The target was (R)-hydratase.

Target sequence: MGIDGQKAIAEFRITHAEMDVFRALSGDTNPIHDESDYPRRHGFDGAVVYGGLLVAQISRFLGTRLPGPGCVERSITLRYRAPLYVGEPARLIVEVVHANEGLGLVDMKLRIESGSRRIAEGEAAAMLARERVLVEA

Starting antibody Fv, with each chain numbered sequentially: VH: QVQLVQSGAEVKKPGSSVKVSCKASGYRFTDFGISWVRQAPGQGLEWMGRIFPYGGKTNYAQKFQGRVTITADKSTSTAYMELSSLRSEDTAVYYCAREPYNSLVDMGFEYWGQGTTVTVSS VL: QSVLTQPPSASGTPGQRVTISCSGSSSNIGIFAVNWYQQLPGTAPKLLIYDDNKRARGVPDRFSGSKSGTSASLAISGLQSEDEADYYCAALDDDLDAGVFGGGIKLTVL

Folding the sequences together gives this model.
Amino acid sequence: MGIDGQKAIAEFRITHAEMDVFRALSGDTNPIHDESDYPRRHGFDGAVVYGGLLVAQISRFLGTRLPGPGCVERSITLRYRAPLYVGEPARLIVEVVHANEGLGLVDMKLRIESGSRRIAEGEAAAMLARERVLVEA
Amino acid sequence: QVQLVQSGAEVKKPGSSVKVSCKASGYRFTDFGISWVRQAPGQGLEWMGRIFPYGGKTNYAQKFQGRVTITADKSTSTAYMELSSLRSEDTAVYYCAREPYNSLVDMGFEYWGQGTTVTVSS
Amino acid sequence: QSVLTQPPSASGTPGQRVTISCSGSSSNIGIFAVNWYQQLPGTAPKLLIYDDNKRARGVPDRFSGSKSGTSASLAISGLQSEDEADYYCAALDDDLDAGVFGGGIKLTVL
């Protein structure tokens, strides 16, 4: 069975603990990510979630859910439209727009929403493992 | 070790309200949502709502809108569910459950409270 | 009427394989993860399967989950007398903006 046209959703939210881990991992000390007065003085409603943590949610989804285990991510393109704040619930929405099962190629649209706000949007491409059909596995 | 310990059984009259507590331990309380689920005698599980203790945001099932209030006290790591205007059909066991780890929000609750029996009778 | 539909009962004999079904729609099972619970009398539900097909901690590998389209299944192989319980599926529902459970299925081991 093919995955062409499939849609799937994961709900998530980023915690302070995850922000701390990413700060330590990346060295990204941009103060818009701080639990301080700085973000509000610069027009934000609070600490802004790292864009890299949003990519992490996409990577987890692709590798565990759709296309699922065994896929190899070829590209993830994400364009940020609005800030997501720490603790704010969000949705990752993934739609398969084209699947070539013979070549093991999957093209997907992505968006991240929080309530009515569009946080980010983009595309991903993945390759299934050789001789593997996603729906069979 | 993650634990959710609920308050004891309650007997209530119709028209009154009940407030059930759920004390969490063994993890960072603000990192996980808490859902409330009830089960009437001989019936199935029914999701009532949830709270994200960081920020205090709640979601309620439409059936309970206007009657349920879910709150959290971060200083005591305790969530509360209050149901008002009680009727006999509100007789049930009420459970709290912790939402999944790793910032995931879904219905895969690994940790549950022991349940609180609420009996509504005249 | 549950948003997720399960038959009210099922039965099997020790050692056999039983499949328990859950039917939903494009607003729930079709786009959200399915989870499965076992409930023994007088106890809180126990998570068996999360994320469609992943076993929760401590769950024997004779329990397995699967999903096709808007339907999900829990399979129990090597059925044992202690598997006699109520079983529920659960998912988020986009139309209701809420969590939903199946109506539950009582499994009897004969």

All structures and binding changes here are computational predictions, not experimental observations.

Round 1 tried H:S103W in CDR-H3, which was predicted to impair binding (H: and L: mark the heavy and light chains, and target residues have no prefix). Neither the starting Fv nor the mutant could be placed reliably on the target, so no contacts explained why the bulky indole fared worse than serine. The starting design remained the reference.

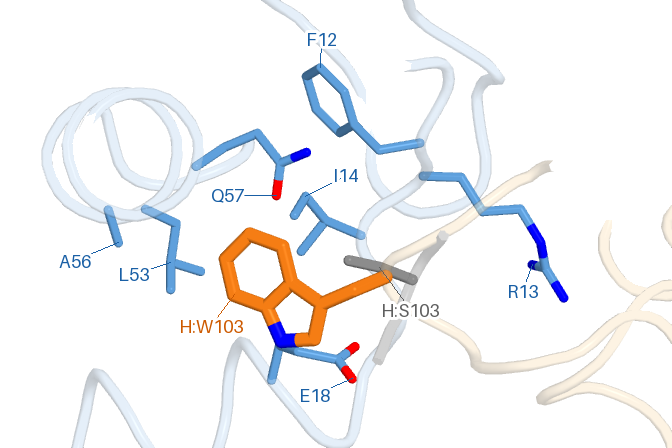
H:S103W, with the old side chain in gray, the new one in orange, and target residues including F12, R13 and E18 in blue. Here and below, any dashes link polar atoms that lie close in one sampled model; a bond that most other predictions lack is treated as absent in the text.

In round 2, H:Y101E, also in CDR-H3, gave a far better predicted binder and became the reference. The Fv now had a defined binding mode, yet the glutamate made no consistent contact with the target. Trading an aromatic ring for an acid may have helped indirectly, perhaps through the shape of the loop.

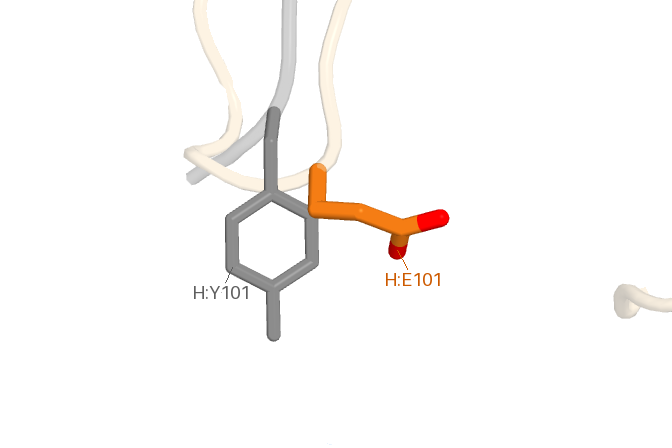
H:Y101E, with no target residue near enough to be drawn.

Round 3 made L:D94Q in CDR-L3 and scored below the reference. The aspartate had formed a salt bridge with R91, whereas the neutral glutamine only grazed K7 and I9. H:R50 also ended up near R91, and hydrogen bonds from CDR-H3 rearranged. The acid probably helped offset the positive charge of those neighboring arginines.

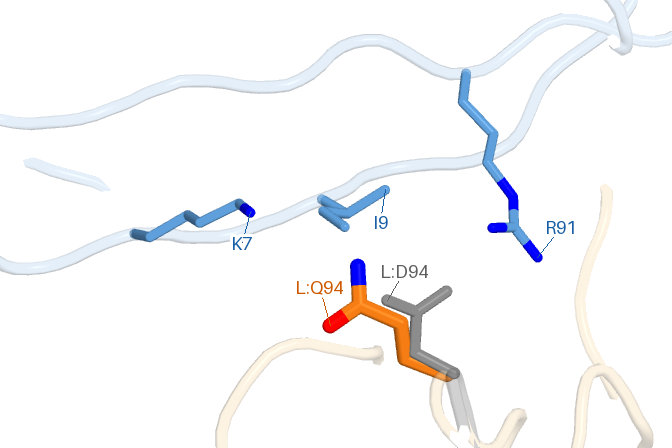
L:D94Q with target K7, I9 and R91.

Round 4 paired H:R50Y in CDR-H2 with H:L104D in CDR-H3, a combination predicted to be very damaging. H:R50 had made a salt bridge with E11, and H:L104 had rested against R60. The mutant gave no dependable complex. Losing either the charge pair or the nonpolar side chain could have been responsible.

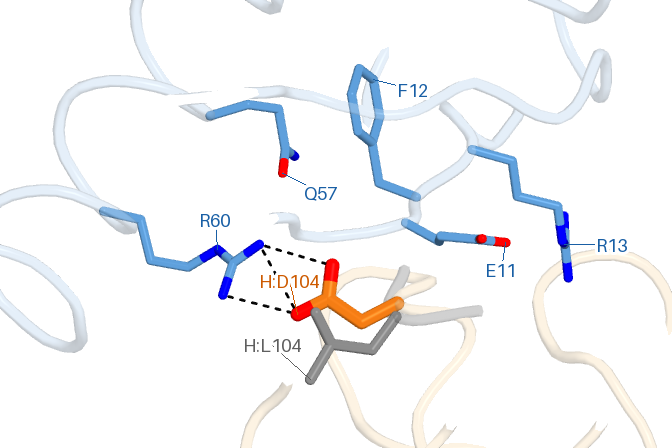
H:L104D with target residues including E11, Q57 and R60.

Round 5 combined L:G30T in CDR-L1 with L:L92D in CDR-L3 and was predicted to bind much worse. L:G30 had only brushed K7, and the threonine found no lasting partner. L:L92 had lain against E11, so the aspartate put one carboxylate beside another. Repulsion was a plausible cause, although losing glycine's backbone freedom could also have contributed.

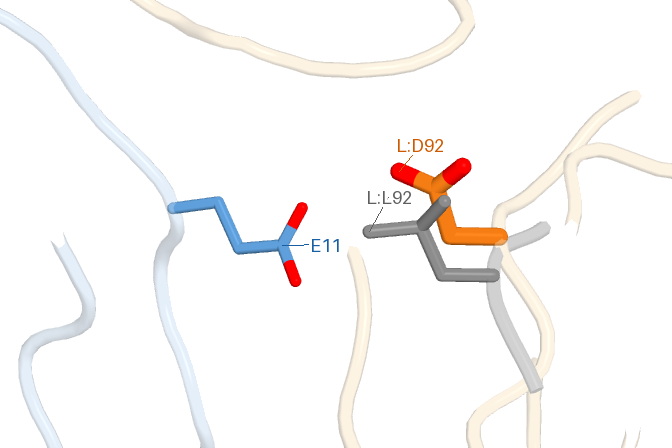
L:L92D beside target E11.

Round 6 changed CDR-H3 with H:E101P and H:S103R, and scored far below the reference. H:E101 had lacked a regular partner, but H:S103 had hydrogen-bonded to E18 and to the backbone of R13. No reliable binding mode remained. Proline may have distorted the loop, or arginine may have been too large for such a close approach.

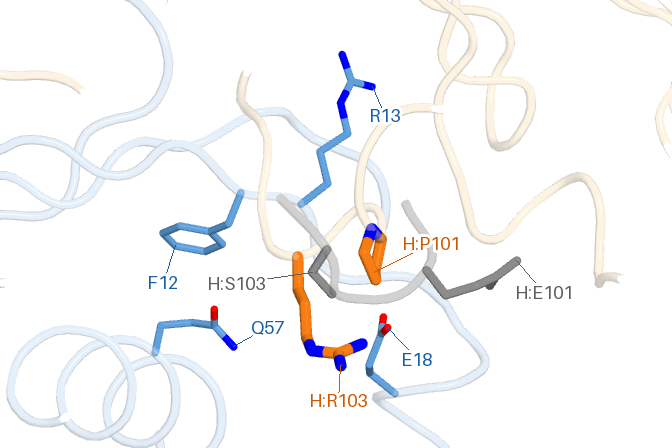
H:S103R and H:E101P with target F12, R13, E18 and Q57.

In round 7, H:F52V in CDR-H2 was predicted to impair binding severely. The phenylalanine had sat against P89, and with valine the Fv's placement became uncertain. Aromatic faces pair well with proline rings, and a short, branched side chain probably could not reach as far.

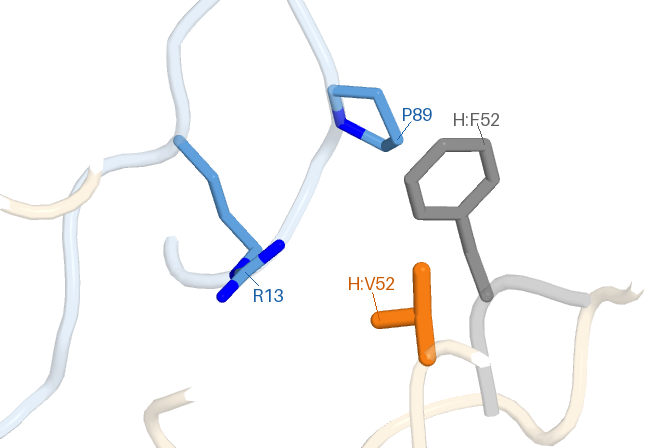
H:F52V with target R13 and P89.

Round 8 introduced L:F32D in CDR-L1 and produced a much poorer predicted binder. The ring had covered I9 and R91, and the mutant had no well-defined complex. An acid near R91 might have looked attractive, but the result suggested that this position needed a broad nonpolar surface.

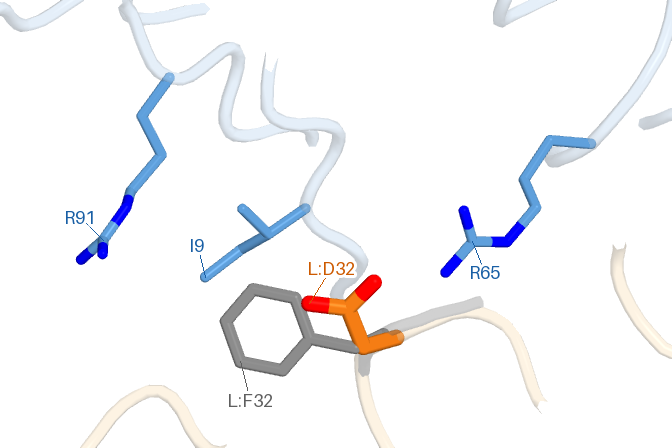
L:F32D with target I9, R65 and R91.

Round 9 brought together H:Y54F in CDR-H2 and H:L104F, which were predicted to improve binding. H:Y54 had contacted G87, while H:F54 also reached Y85 and E88. H:F104 kept the leucine's contact with R60 and added A10, E11 and F61. The wider packing apparently outweighed the loss of H:S103's backbone pairing with R13 and its hydrogen bond to E18. Neither mutation could be credited alone, and both entered the reference.

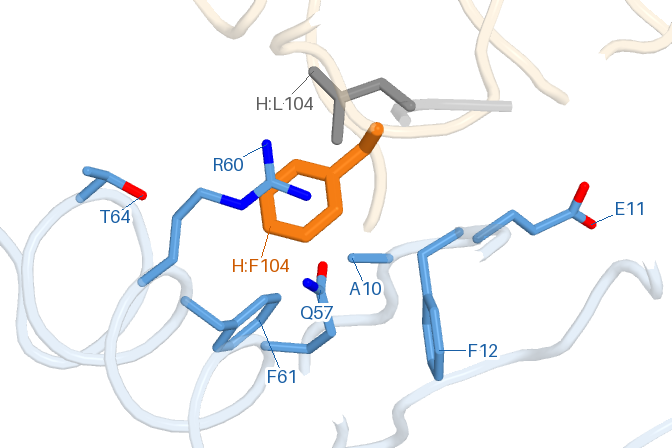
H:L104F with target residues including A10, E11, R60 and F61.

Round 10 tested H:R50H with L:L92I and scored far below the new reference. Both original residues had engaged E11, the arginine through a salt bridge and the leucine through packing. The mutant could not be positioned with confidence. Histidine is shorter than arginine and mostly neutral, and isoleucine branches closer to the backbone than leucine, so either might have spoiled the fit around E11.

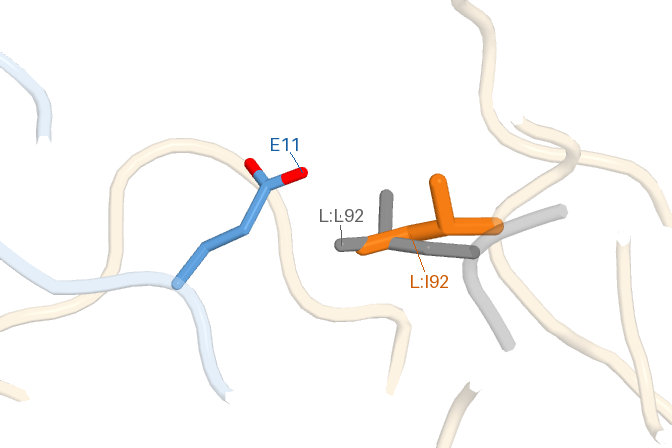
L:L92I beside target E11.

In round 11, H:R28Y in CDR-H1 and the reversion H:F104L were predicted to be advantageous, and both were carried forward. The tyrosine lay against H16, as the arginine had. The leucine gave up the ring's wider packing but kept R60, and its backbone hydrogen-bonded to R13. The backbones of H:D31, H:N102 and H:S103 also gained bonds to R13, while H:N102 lost its bond to R60 and L:D52 its salt bridge with R65. The benefit could have come from an aromatic partner for H16, the resettled loop, or both.

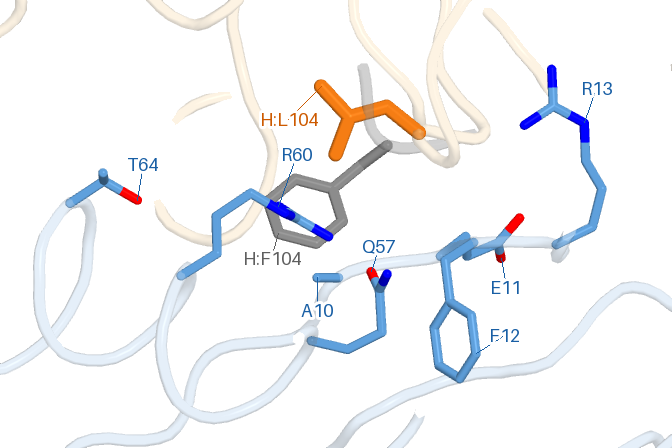
H:F104L with target residues including A10, E11, R13 and R60.

Round 12 made H:D31S in CDR-H1, which was predicted to bind far worse. Serine preserved the hydrogen bonds to R13 and H16 and the contact with T15, losing only the packing against H16. That small difference did not fully explain so large a drop, though the missing negative charge may have mattered.

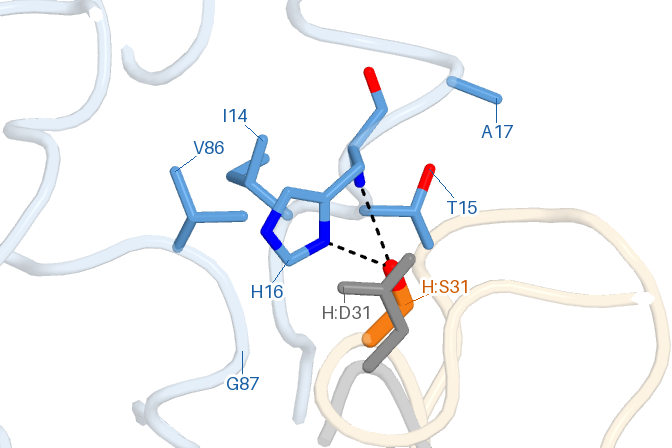
H:D31S with target residues including I14, T15 and H16.

Round 13 paired H:E99D in CDR-H3 with L:D94W and was predicted to be highly damaging. H:E99 had formed a salt bridge with R13, and L:D94 another with R91. The mutant yielded no trustworthy complex. Removing the L:94 acid had already been unfavorable in round 3, but its share here could not be separated from tryptophan's bulk or the shortening of H:99.

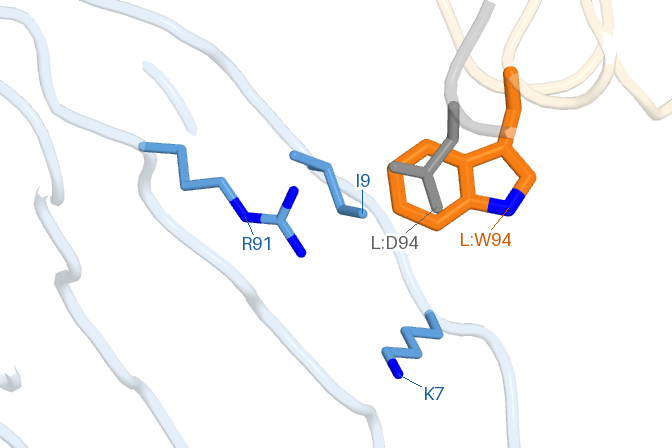
L:D94W with target K7, I9 and R91.

In round 14, H:F52L gave a far poorer predicted binder. As with valine, replacing the ring that met P89 left the binding mode unresolved. Leucine is longer than valine and still hydrophobic, so the position seemed to need phenylalanine's size or flat face in particular.

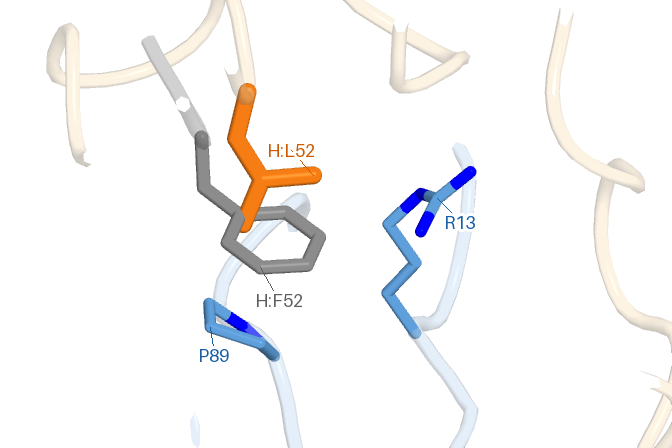
H:F52L with target R13 and P89.

Round 15 reversed a charge with H:E99R, which was predicted to bind better and became the reference. The salt bridge with R13 gave way to neighboring positive charges, but the arginine hydrogen-bonded to the backbone of E11. H:P100, H:N102 and H:S103 lost backbone bonds to R13, while H:S103 gained one to R60 and H:F54 spread onto V86 and P89. These new contacts apparently more than paid for the less favorable charge pairing.

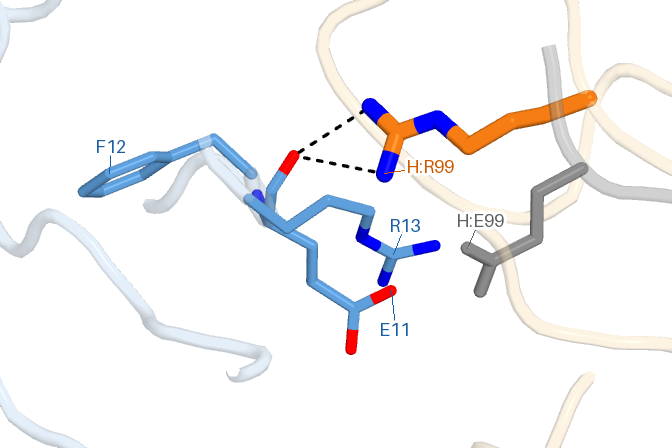
H:E99R with target E11, F12 and R13.

Round 16 combined the reversion H:Y28R with H:D106E in CDR-H3 and scored below the reference. The arginine still contacted H16, adding a hydrogen bond to it and a salt bridge with E35. H:E106 kept the backbone bond to E11 without the close approach of like charges. Both looked helpful locally, but H:S103 lost its bond to R60 and H:L104 its packing against R65, which may have cost more.

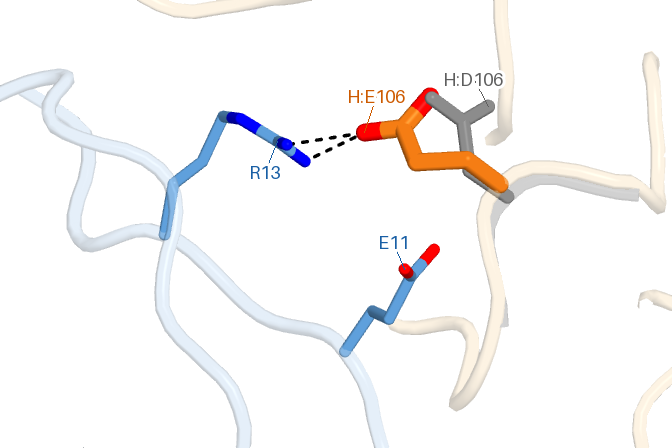
H:D106E with target E11 and R13.

The best design overall was the round 15 reference, a far better predicted binder than the start, with a confidently modelled interface. It carried H:R28Y, H:Y54F, H:E99R and H:Y101E, and its light chain was unchanged.

Final sequence: VH: QVQLVQSGAEVKKPGSSVKVSCKASGYYFTDFGISWVRQAPGQGLEWMGRIFPFGGKTNYAQKFQGRVTITADKSTSTAYMELSSLRSEDTAVYYCARRPENSLVDMGFEYWGQGTTVTVSS VL: QSVLTQPPSASGTPGQRVTISCSGSSSNIGIFAVNWYQQLPGTAPKLLIYDDNKRARGVPDRFSGSKSGTSASLAISGLQSEDEADYYCAALDDDLDAGVFGGGIKLTVL

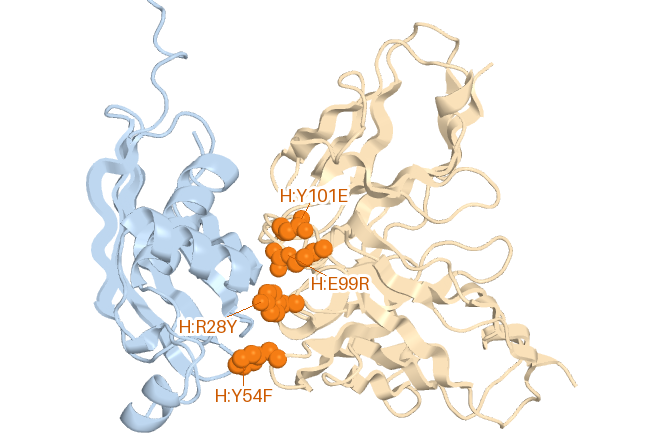
The whole final complex, with the target in pale blue, the binder in pale orange, and side chains that differ from the start as orange spheres.

Against this target, the predictions favored aromatic rings at H:52 against P89 and at L:32 against I9 and R91, along with aspartates at H:31 beside T15 and H16 and at L:94 opposite R91. Single mutations supported each of these, as they did arginine at H:99, reaching the E11 backbone, and glutamate over tyrosine at H:101, despite its lack of a direct partner.

The evidence was less direct for positions changed only in pairs. There the predictions favored phenylalanine at H:54 along the Y85 to P89 loop, tyrosine at H:28 against H16, and H:R50 and L:L92 around E11. The preferred CDR-H3 bonded to E11 and R60 largely through its backbone, with a nonpolar residue at H:104 and aspartate at H:106.

The changes to avoid were shrinking H:F52 to an aliphatic residue, making L:F32 acidic, neutralizing H:D31 or L:D94, and putting bulk in place of H:S103. Acids at L:92 or H:104 were also suspect. Salt bridges alone were an unreliable guide, since predicted binding improved in a variant that gave one up at H:99 and fell in one that gained one at H:28.